Q: The target is a glutamine amidotransferase from Bacteroides: MKINLLVCDWFEGTLPEFLTSFPELFYNLFDSVSATPSTYQLYDVQKGELPDKLETNELYLISGSRAGAYEQDGWIDNLRHFIRRAHRLQIKMVGICFGHQLIAQALGGKVELSPKGWGAGIRSSKVVLPRAETYFTGGEMRLFYNHNDQVVQLPAEAERIATSDFCENEGFVVGRHILCFQGHPEYTAAFAQHLLDSAHDVSPEVLKRAHDSILRDDAMGREAARWMMNLG

The starting binder is this nanobody: QLQLQESGPGLVKPSETLSLTCTVSGGSVNSFHYSWGWIRQPPGKGLEWIGHIYYKDRTRYNPSLENRVTISVDTSKNQFSLKLSSVTAADTAVYYCARRGGNYPTPDHRGQGTLVTVSS

This is the structural model for those sequences.
């Protein structure tokens, strides 16, 4: 499968030594769930790179970012226009963290900074969408998290995948072509720990809970990736 | 251009209340997209999170300090403040005000910091 990675953050200056580039997290994730290697096309979205031609048999993934989906920066506005065009054309589109938030906002939802604080480590949510149980058997979804913002109102067209007391909208779908997660299927325990080691301006209790959860290393990123590979 | 500037007394007596103000310029303190907070660095130690204030005066504090800390906003002056009661020598630190926006747990803007010494 050809996967178009719309990279919204490169972690330049803060990337751990065990990665050459941030996109390697996605290469490793998708190659772990496919019998045949995928091909990848990268777009540096902050520098204005976006696909010109959209193909119905390809996947378009919008990555996480430190940015807020509510910001009015030129590259974010360009990405909103892309999202609306891709949706109109029924293009297979995935949103991760910031991408989940921006897809929701672009399609009529609402994103806000959560007063519940930083979502970090591995967290569990209850699956509430029946067709998601094909991938998240047992009715539970566990992913790595790294976010302060939340989708507080889904688009009218969207169906919620999962929910928790911490985050009402842990993921959503639109039709058969859009799949979004607040969590990070591409994160590993090593990468998540790297992020915790650099975190400040957060409560010690959140850091400890996140650290302990990372040690369990029971995230379901591959299950999410199998769904992304079967979108449509 | 957004700027944050701490102000307040540099010396506070034990058992009294430490009170600091952060003046925000180049942006509005009244925004549901941002939280406003305080962090400190005791001498020779790492950064310690104190707390944040969010939209509609919702607050979140470090549990170790929550009995003694109040953060509030004055929208008319475009300021937010810290009050830390019943201080001891352990509260001596450089205090920074900060804005947090977006998804990552680091401030996108921080003041230059102000030293507060707790001494008789």
């Amino acid at each position: 499968m050809k996967i178009n990675l719309l990279v919204c953050d490169w972690f330049e200056g803060t990337l751990p030594e065990f990665l050459t580039s941030f996109p390697e997290l996605f290469y490793n994730l998708f190659d772990s769930v496919s019998a045949t290697p995928s091909t990848y096309q990268l777009y540096d979205v902050q520098k204005g790179e976006l696909p010109d031609k959209l193909e119905t048999n390809e996947l378009y993934l919008i990555s996480g970012s430190r940015a807020g989906a509510y910001e009015q920066d030129g590259w974010i506005d360009n990405l909103r226009h892309f999202i609306r065009r891709a949706h109109r054309l029924q293009i297979k589109m995935v949103g991760i963290c910031f991408g989940h938030q921006l897809i929701a906002q672009a399609l009529g939802g609402k994103v806000e900074l959560s007063p519940k604080g930083w979502g970090a480590g591995i967290r569990s949510s209850k699956v509430v969408l029946p067709r998601a149980e094909t991938y998240f058997t047992g009715g539970e979804m566990r992913l790595f998290y790294n976010h302060n913002d939340q989708v507080v109102q889904l688009p009218a067209e969207a169906e919620r995948i999962a929910t928790s007391d911490f985050c009402e909208n842990e993921g959503f779908v639109v039709g058969r072509h859009i799949l979004c997660f607040q969590g990070h299927p591409e994160y590993t325990a090593a990468f998540a720990q790297h992020l915790l080691d650099s975190a400040h301006d957060v409560s010690p209790e959140v850091l400890k809970r996140a650290h302990d959860s990372i040690l369990r290393d029971d995230a379901m990123g591959r299950e999410a990736a199998r769904w992304m590979m079967n979108l449509g | 251009q957004l700027q944050l500037q701490e102000s307040g007394p540099g010396l506070v007596k034990p058992s009294e209340t430490l009170s600091l103000t952060c003046t925000v310029s180049g942006g509005s303190v009244n925004s549901f997209h941002y939280s406003w907070g305080w962090i400190r660095q005791p001498p020779g130690k790492g950064l310690e999170w104190i707390g944040h204030i969010y939209y509609k005066d919702r607050t979140r504090y470090n549990p170790s300090l929550e009995n003694r800390v109040t953060i509030s906003v004055d929208t008319s002056k475009n300021q937010f403040s810290l009050k830390l009661s019943s201080v001891t020598a352990a509260d001596t630190a450089v205090y920074y005000c900060a804005r947090r926006g977006g998804n990552y747990p680091t401030p996108d803007h921080r003041g230059q910091g102000t030293l507060v010494t707790v001494s008789s």

A: All structures and binding effects discussed here are computed predictions, not measurements.

Q: Numbering each chain sequentially, what's the binding verdict on the nanobody change Y34P?

A: Unfavorable: weaker binding is predicted, so the start remains the running best. Y34, in CDR1, only grazes target L113, and the proline variant has no reliable placement. With so little contact to lose, the cost may come from proline restricting the loop's backbone.

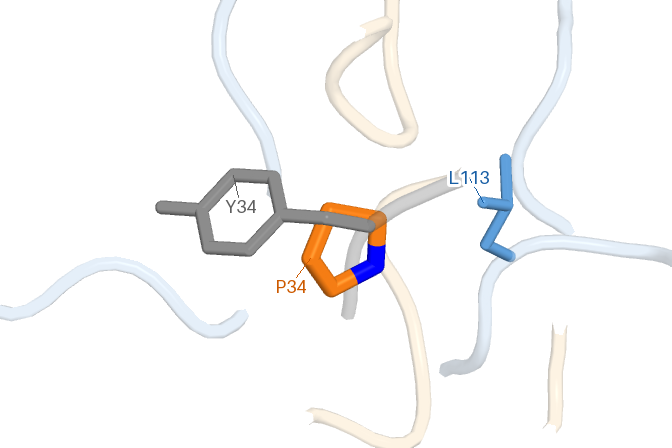
Y34P is overlaid on the earlier design's pose near target L113, with the old side chain gray, the new one orange and the target's residues blue. Throughout, dashed lines are the polar contacts of just the one model drawn; the text goes by what most predictions agree on, which may be fewer bonds.

Q: Does G102N compromise recognition of the target?

A: Yes, predicted recognition suffers, and the change is dropped. In CDR3, G102 hydrogen-bonds through its backbone to target Y70. Where the asparagine would sit is uncertain. Glycine may allow a close approach or a backbone bend that a side chain hinders.

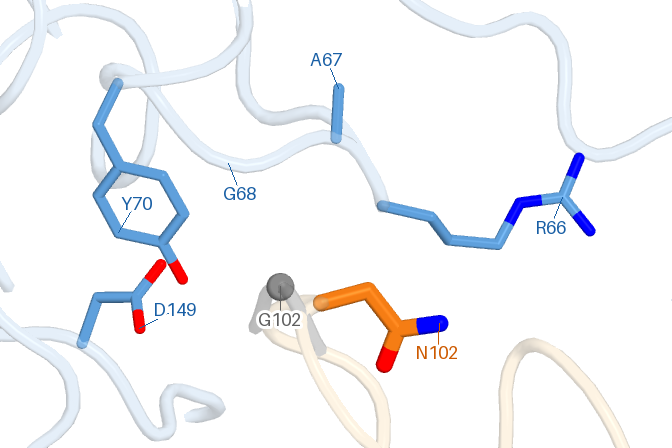
G102N is shown with target R66, A67, G68, Y70 and D149.

Q: How does H52N+Y54L stack up against the running best on binding?

A: Roughly level in the predictions, so the start stays. In CDR2, H52 hydrogen-bonds to and rests against target D201, while Y54 lies against target L113. The variant's contacts are unresolved, but replacing both rings at no clear cost suggests that neither is essential.

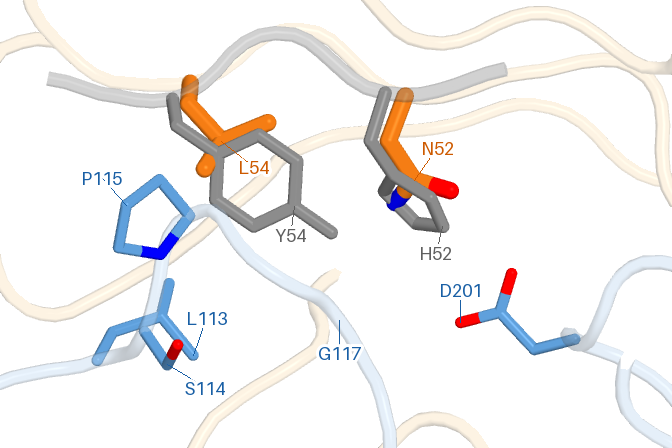
H52N+Y54L is shown with target L113, S114, P115, G117 and D201.

Q: What's the verdict on H52Y+Y104S?

A: Unfavorable: modelled binding weakens, and neither change is kept. The pair replaces the histidine that bonds to target D201 and removes a CDR3 ring lying against target F11, S65, R66 and N146. No dependable structure emerges, so crowding at binder position 52 and a poor fit for serine at 104 both remain possible.

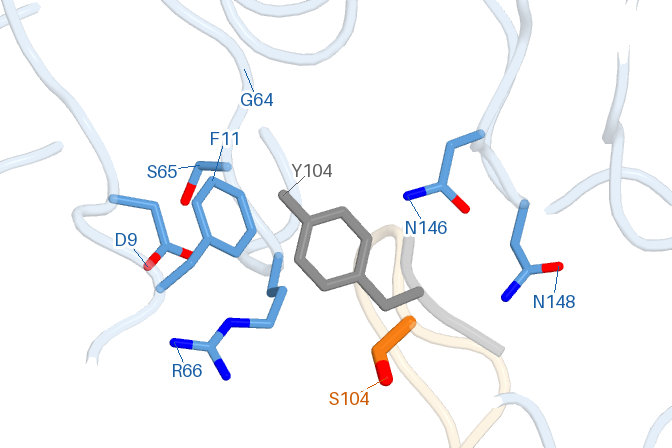
Y104S is shown with target residues including F11, S65, R66, N146 and N148.

Q: Does N103G compromise recognition?

A: Yes, recognition is predicted to weaken, so N103 stays. This CDR3 residue makes backbone-to-backbone hydrogen bonds with target R66 and N148, and its side chain bonds to target Q101 and the backbones of A67, N148 and D149. The variant cannot be placed reliably, but glycine has no side-chain amide to donate and accept those bonds, which probably explains the loss.

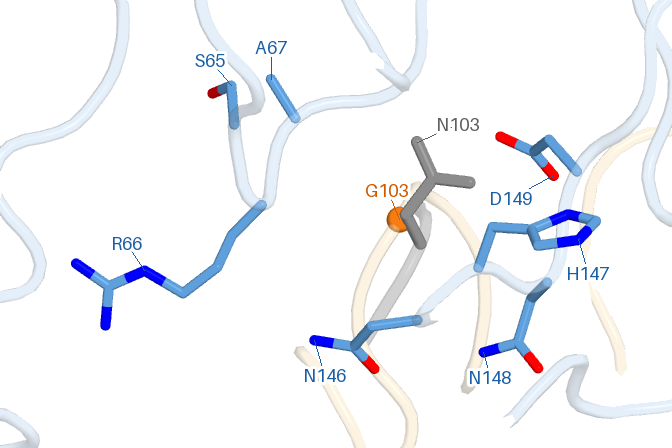
N103G is shown among target S65 to A67 and N146 to D149.

Q: How does F32V+Y104N compare with the running best?

A: Far ahead on predicted binding, and it becomes the running best. In CDR1, V32 keeps the phenylalanine's contact with target E112 and adds a backbone-to-backbone hydrogen bond with target L113. N104 retains the contact with target R66 and the backbone bond to N148, giving up the tyrosine's contacts with F11, S65 and N146.

Elsewhere, binder G102 gains a backbone bond to target N148, while binder H52 and R100 lose hydrogen bonds to target D201, and binder L47 leaves target H200. Smaller side chains may let the loops settle into better backbone bonding, though neither change can be credited alone.

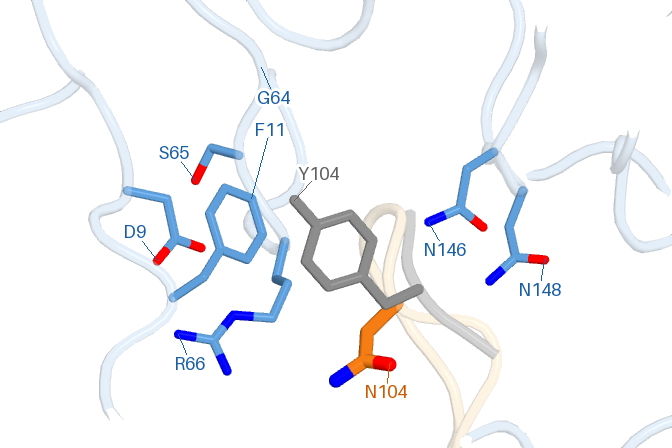
Y104N is shown with target residues including F11, S65, R66, N146 and N148.

Q: What's the binding verdict on G102N+N104Y?

A: Unfavorable: much weaker binding is expected, and the pair is discarded. It alters the glycine now bonded to target Y70 and N148 and restores the tyrosine beside target R66. The new contacts are unknown. G102N was already costly alone, so this round cannot tell us the tyrosine's share.

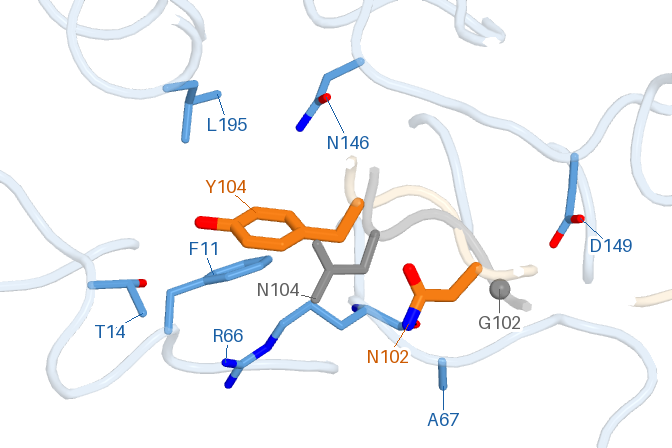
G102N+N104Y is shown with target residues including F11, R66, N146 and D149.

Q: Does H33D+N104E compromise recognition?

A: Yes, severely in the predictions, so the running best holds. Binder H33 leans on target Y70 and bonds to it through the backbone, while binder N104 meets target R66 and N148. The variant has no trustworthy placement. Burying new negative charges could be expensive, even with the target's positive R66 nearby.

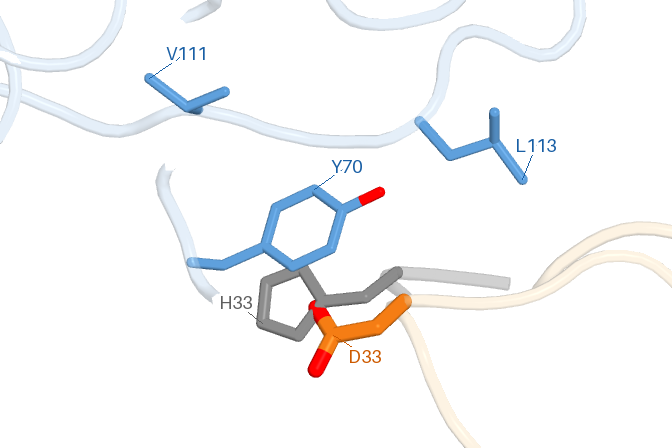
H33D is shown with target Y70, V111 and L113.

Q: How does V32M+G102Y stack up?

A: Far behind the running best on computed binding, and it is set aside. Binder V32 bonds to target L113 and binder G102 to target Y70 and N148, all through the binder's backbone. Larger side chains might obstruct these close approaches, but there is no reliable structure to confirm it.

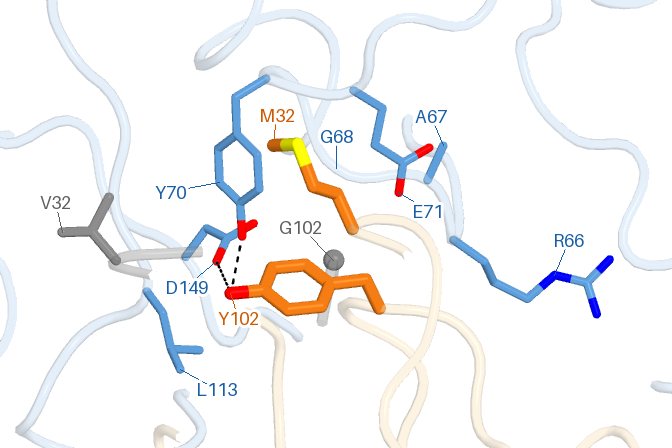
V32M+G102Y is shown with target residues including R66, Y70, L113 and D149.

Q: What's the verdict on R100L?

A: Favorable: stronger binding is predicted, and R100L joins the running best. Both arginine and leucine at this CDR3 position only brush target L113 and N148, so direct contacts don't explain the gain. Elsewhere, binder N103 now presses against target R66, and binder R110 forms a salt bridge with target D201. Removing one positive charge may make it easier for another to approach that aspartate.

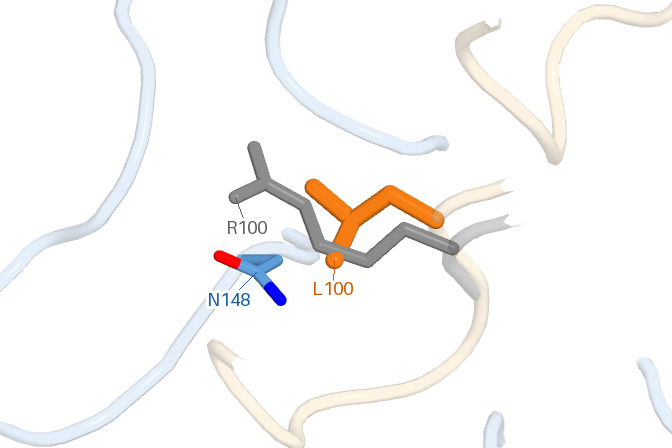
R100L is shown with target N148.

Q: Does V32L compromise recognition?

A: Yes, modelled recognition falls sharply, so valine stays. V32 sits against target E112 and pairs its backbone with target L113; leucine's contacts cannot be assigned. Leucine is also hydrophobic, but longer and branched farther from the backbone, which suggests that shape matters at this site.

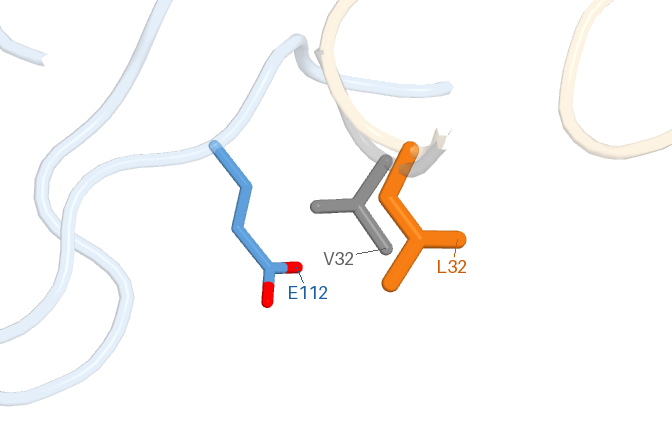
V32L is shown with target E112.

Q: Where does R60S+G102L stand against the running best?

A: Far behind in predicted binding, and neither change carries forward. R60, in CDR2, hydrogen-bonds to the backbone of target K116 and lies along K116 and G117. Serine is probably too short to do the same, and leucine may disturb the bonds from binder G102 to target Y70 and N148. Both ideas are tentative, since the variant's position is uncertain.

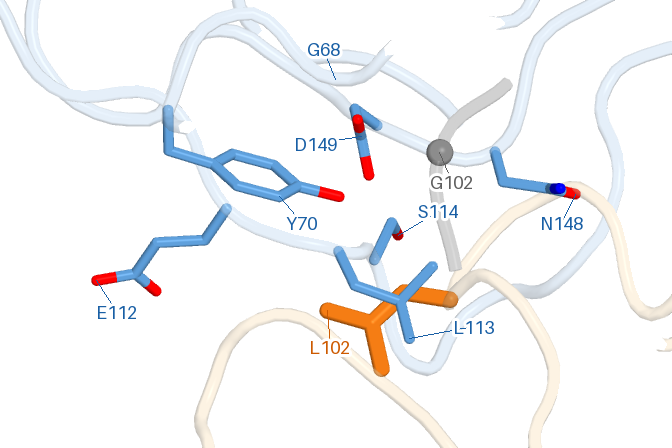
G102L is overlaid on the earlier design's pose, with target residues including Y70, L113, N148 and D149.

Q: What's the binding verdict on R58S+P107S?

A: Favorable: computed binding strengthens, and both changes enter the running best. R58 in CDR2 rests on target P115, and P107 in CDR3 on target D201, whereas the serines hardly reach those partners. Binder W49 also loses its contact with target P204. These thinner contacts don't account for the improvement, and the two changes cannot be separated.

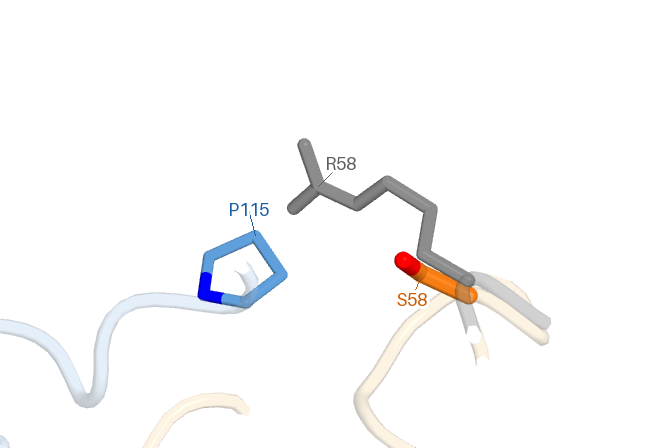
R58S is shown with target P115.

Q: Does N103S compromise recognition?

A: Yes, predicted recognition is far poorer, so asparagine is retained. Binder N103 hydrogen-bonds to target R66, A67, Q101, N148 and D149, while serine only skims the site and makes none of those bonds. Binder W49 regains target P204, evidently without compensating. Polarity alone seems insufficient without the amide's reach and geometry.

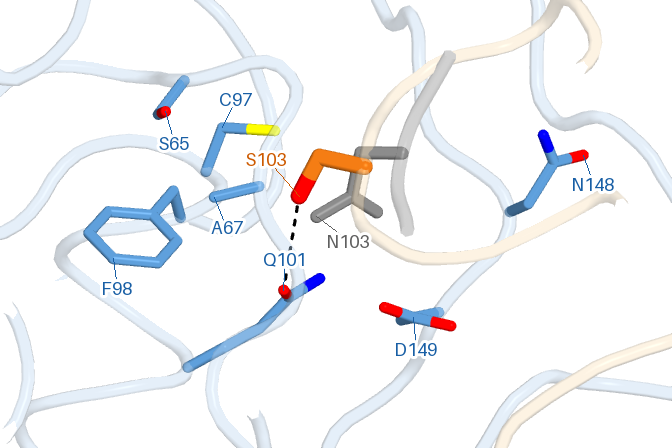
N103S is shown with target residues including A67, Q101, N148 and D149.

Q: How does R60F+G102Q stack up?

A: Far behind on modelled binding, leaving the running best unchanged. F60 touches target P115 but lacks the arginine's bond to target K116. Binder Q102 makes richer contacts than glycine, lying against target G68 and Y70 and hydrogen-bonding to Y70, N148 and D149. However, among other shifts, binder V32 loses both target E112 and L113. Local gains may therefore come at the price of displacing CDR1.

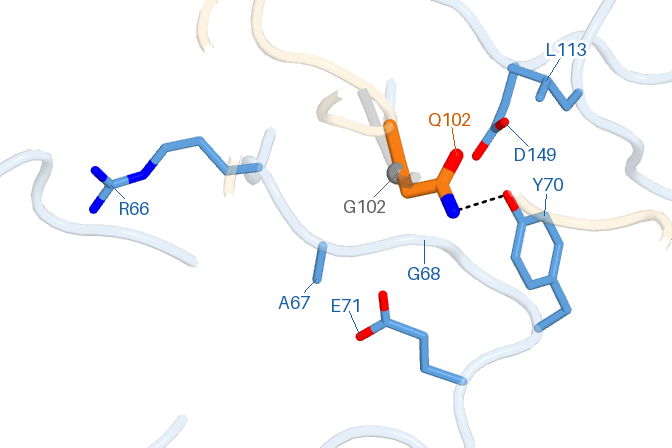
G102Q is shown with target residues including G68, Y70, L113 and D149.

Q: What's the verdict on G101R+N103S?

A: Unfavorable: far weaker binding is predicted, and the pair is dropped. Binder G101 lightly touches target R66 and Y70, and the variant cannot be positioned with confidence. Arginine might crowd the site or repel target R66, but N103S alone already loses its hydrogen bonds and could explain the result.

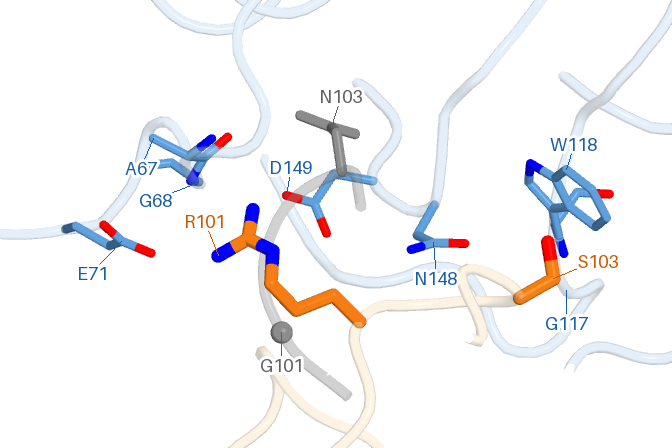
G101R+N103S is overlaid on the earlier design's pose, with target residues including A67, E71, N148 and D149.

Q: Does H33M+Y34L compromise recognition?

A: Yes, the expected loss is large, and the running best stands. M33 preserves the histidine's contact and backbone bond with target Y70, and L34 grazes target L113 as tyrosine does. Binder L100 and S107 gain contacts with target N148 and D201, respectively. Yet binder V32 loses its bond to target L113, binder L47 leaves target D201, and binder R60 leaves target G117. The original rings may help hold CDR1 in shape.

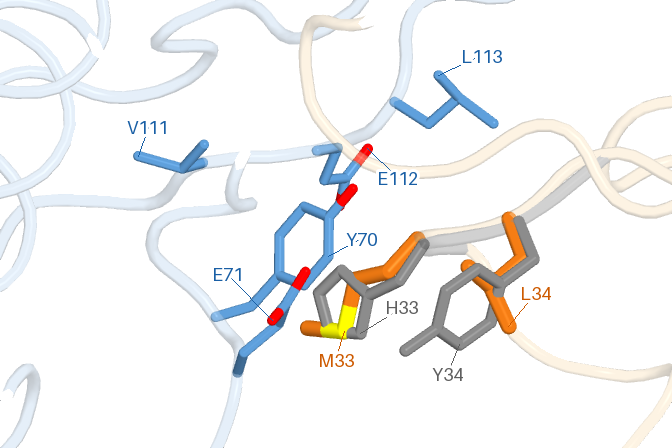
H33M+Y34L is shown with target Y70, E71, V111, E112 and L113.

Q: Which design ranks best overall?

A: The one carrying F32V+R58S+R100L+Y104N+P107S, which has a confidently modelled interface and is predicted to bind far better than the start: QLQLQESGPGLVKPSETLSLTCTVSGGSVNSVHYSWGWIRQPPGKGLEWIGHIYYKDSTRYNPSLENRVTISVDTSKNQFSLKLSSVTAADTAVYYCARLGGNNPTSDHRGQGTLVTVSS

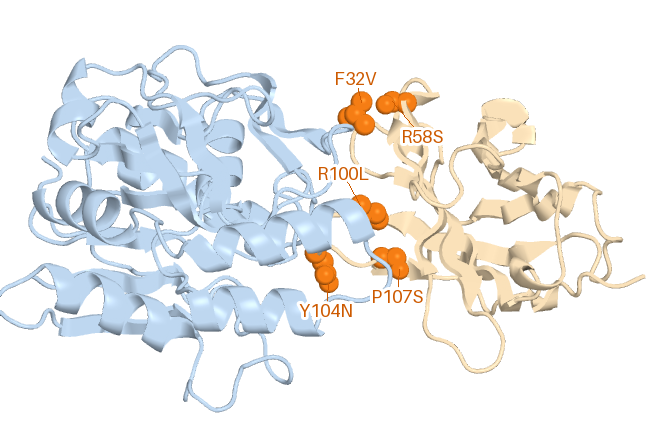
The whole final complex is shown with the target pale blue, the binder pale orange and the side chains that differ from the start as orange spheres.

Q: What does this target want from a binder?

A: The predictions favor a compact CDR3 that hydrogen-bonds to the target around R66, Y70 and N148. That means glycine at binder position 102 and asparagine at 103, whose amide reaches several target backbone groups. Beside them, binder N104 meets target R66, P105 meets target W118, and T106 meets target H200 and D201. Leucine is preferred to arginine at binder position 100.

In CDR1, they favor a short, branched valine at 32, pairing its backbone with target L113, along with H33 against target Y70 and Y34 alongside. In CDR2, the long R60 reaches the backbone of target K116, while framework residues I39, L47, W49, N62 and P63 cover target D201 to E205. Support for binder H33, S58, R60, N104 and S107 comes from paired changes, so their individual worth is less certain.

The predictions argue against adding a side chain at binder position 102, shortening 103, lengthening 32 or putting proline at 34. Extra contacts are no guarantee of better predicted binding, especially when the backbone bond to target L113 is lost along the way.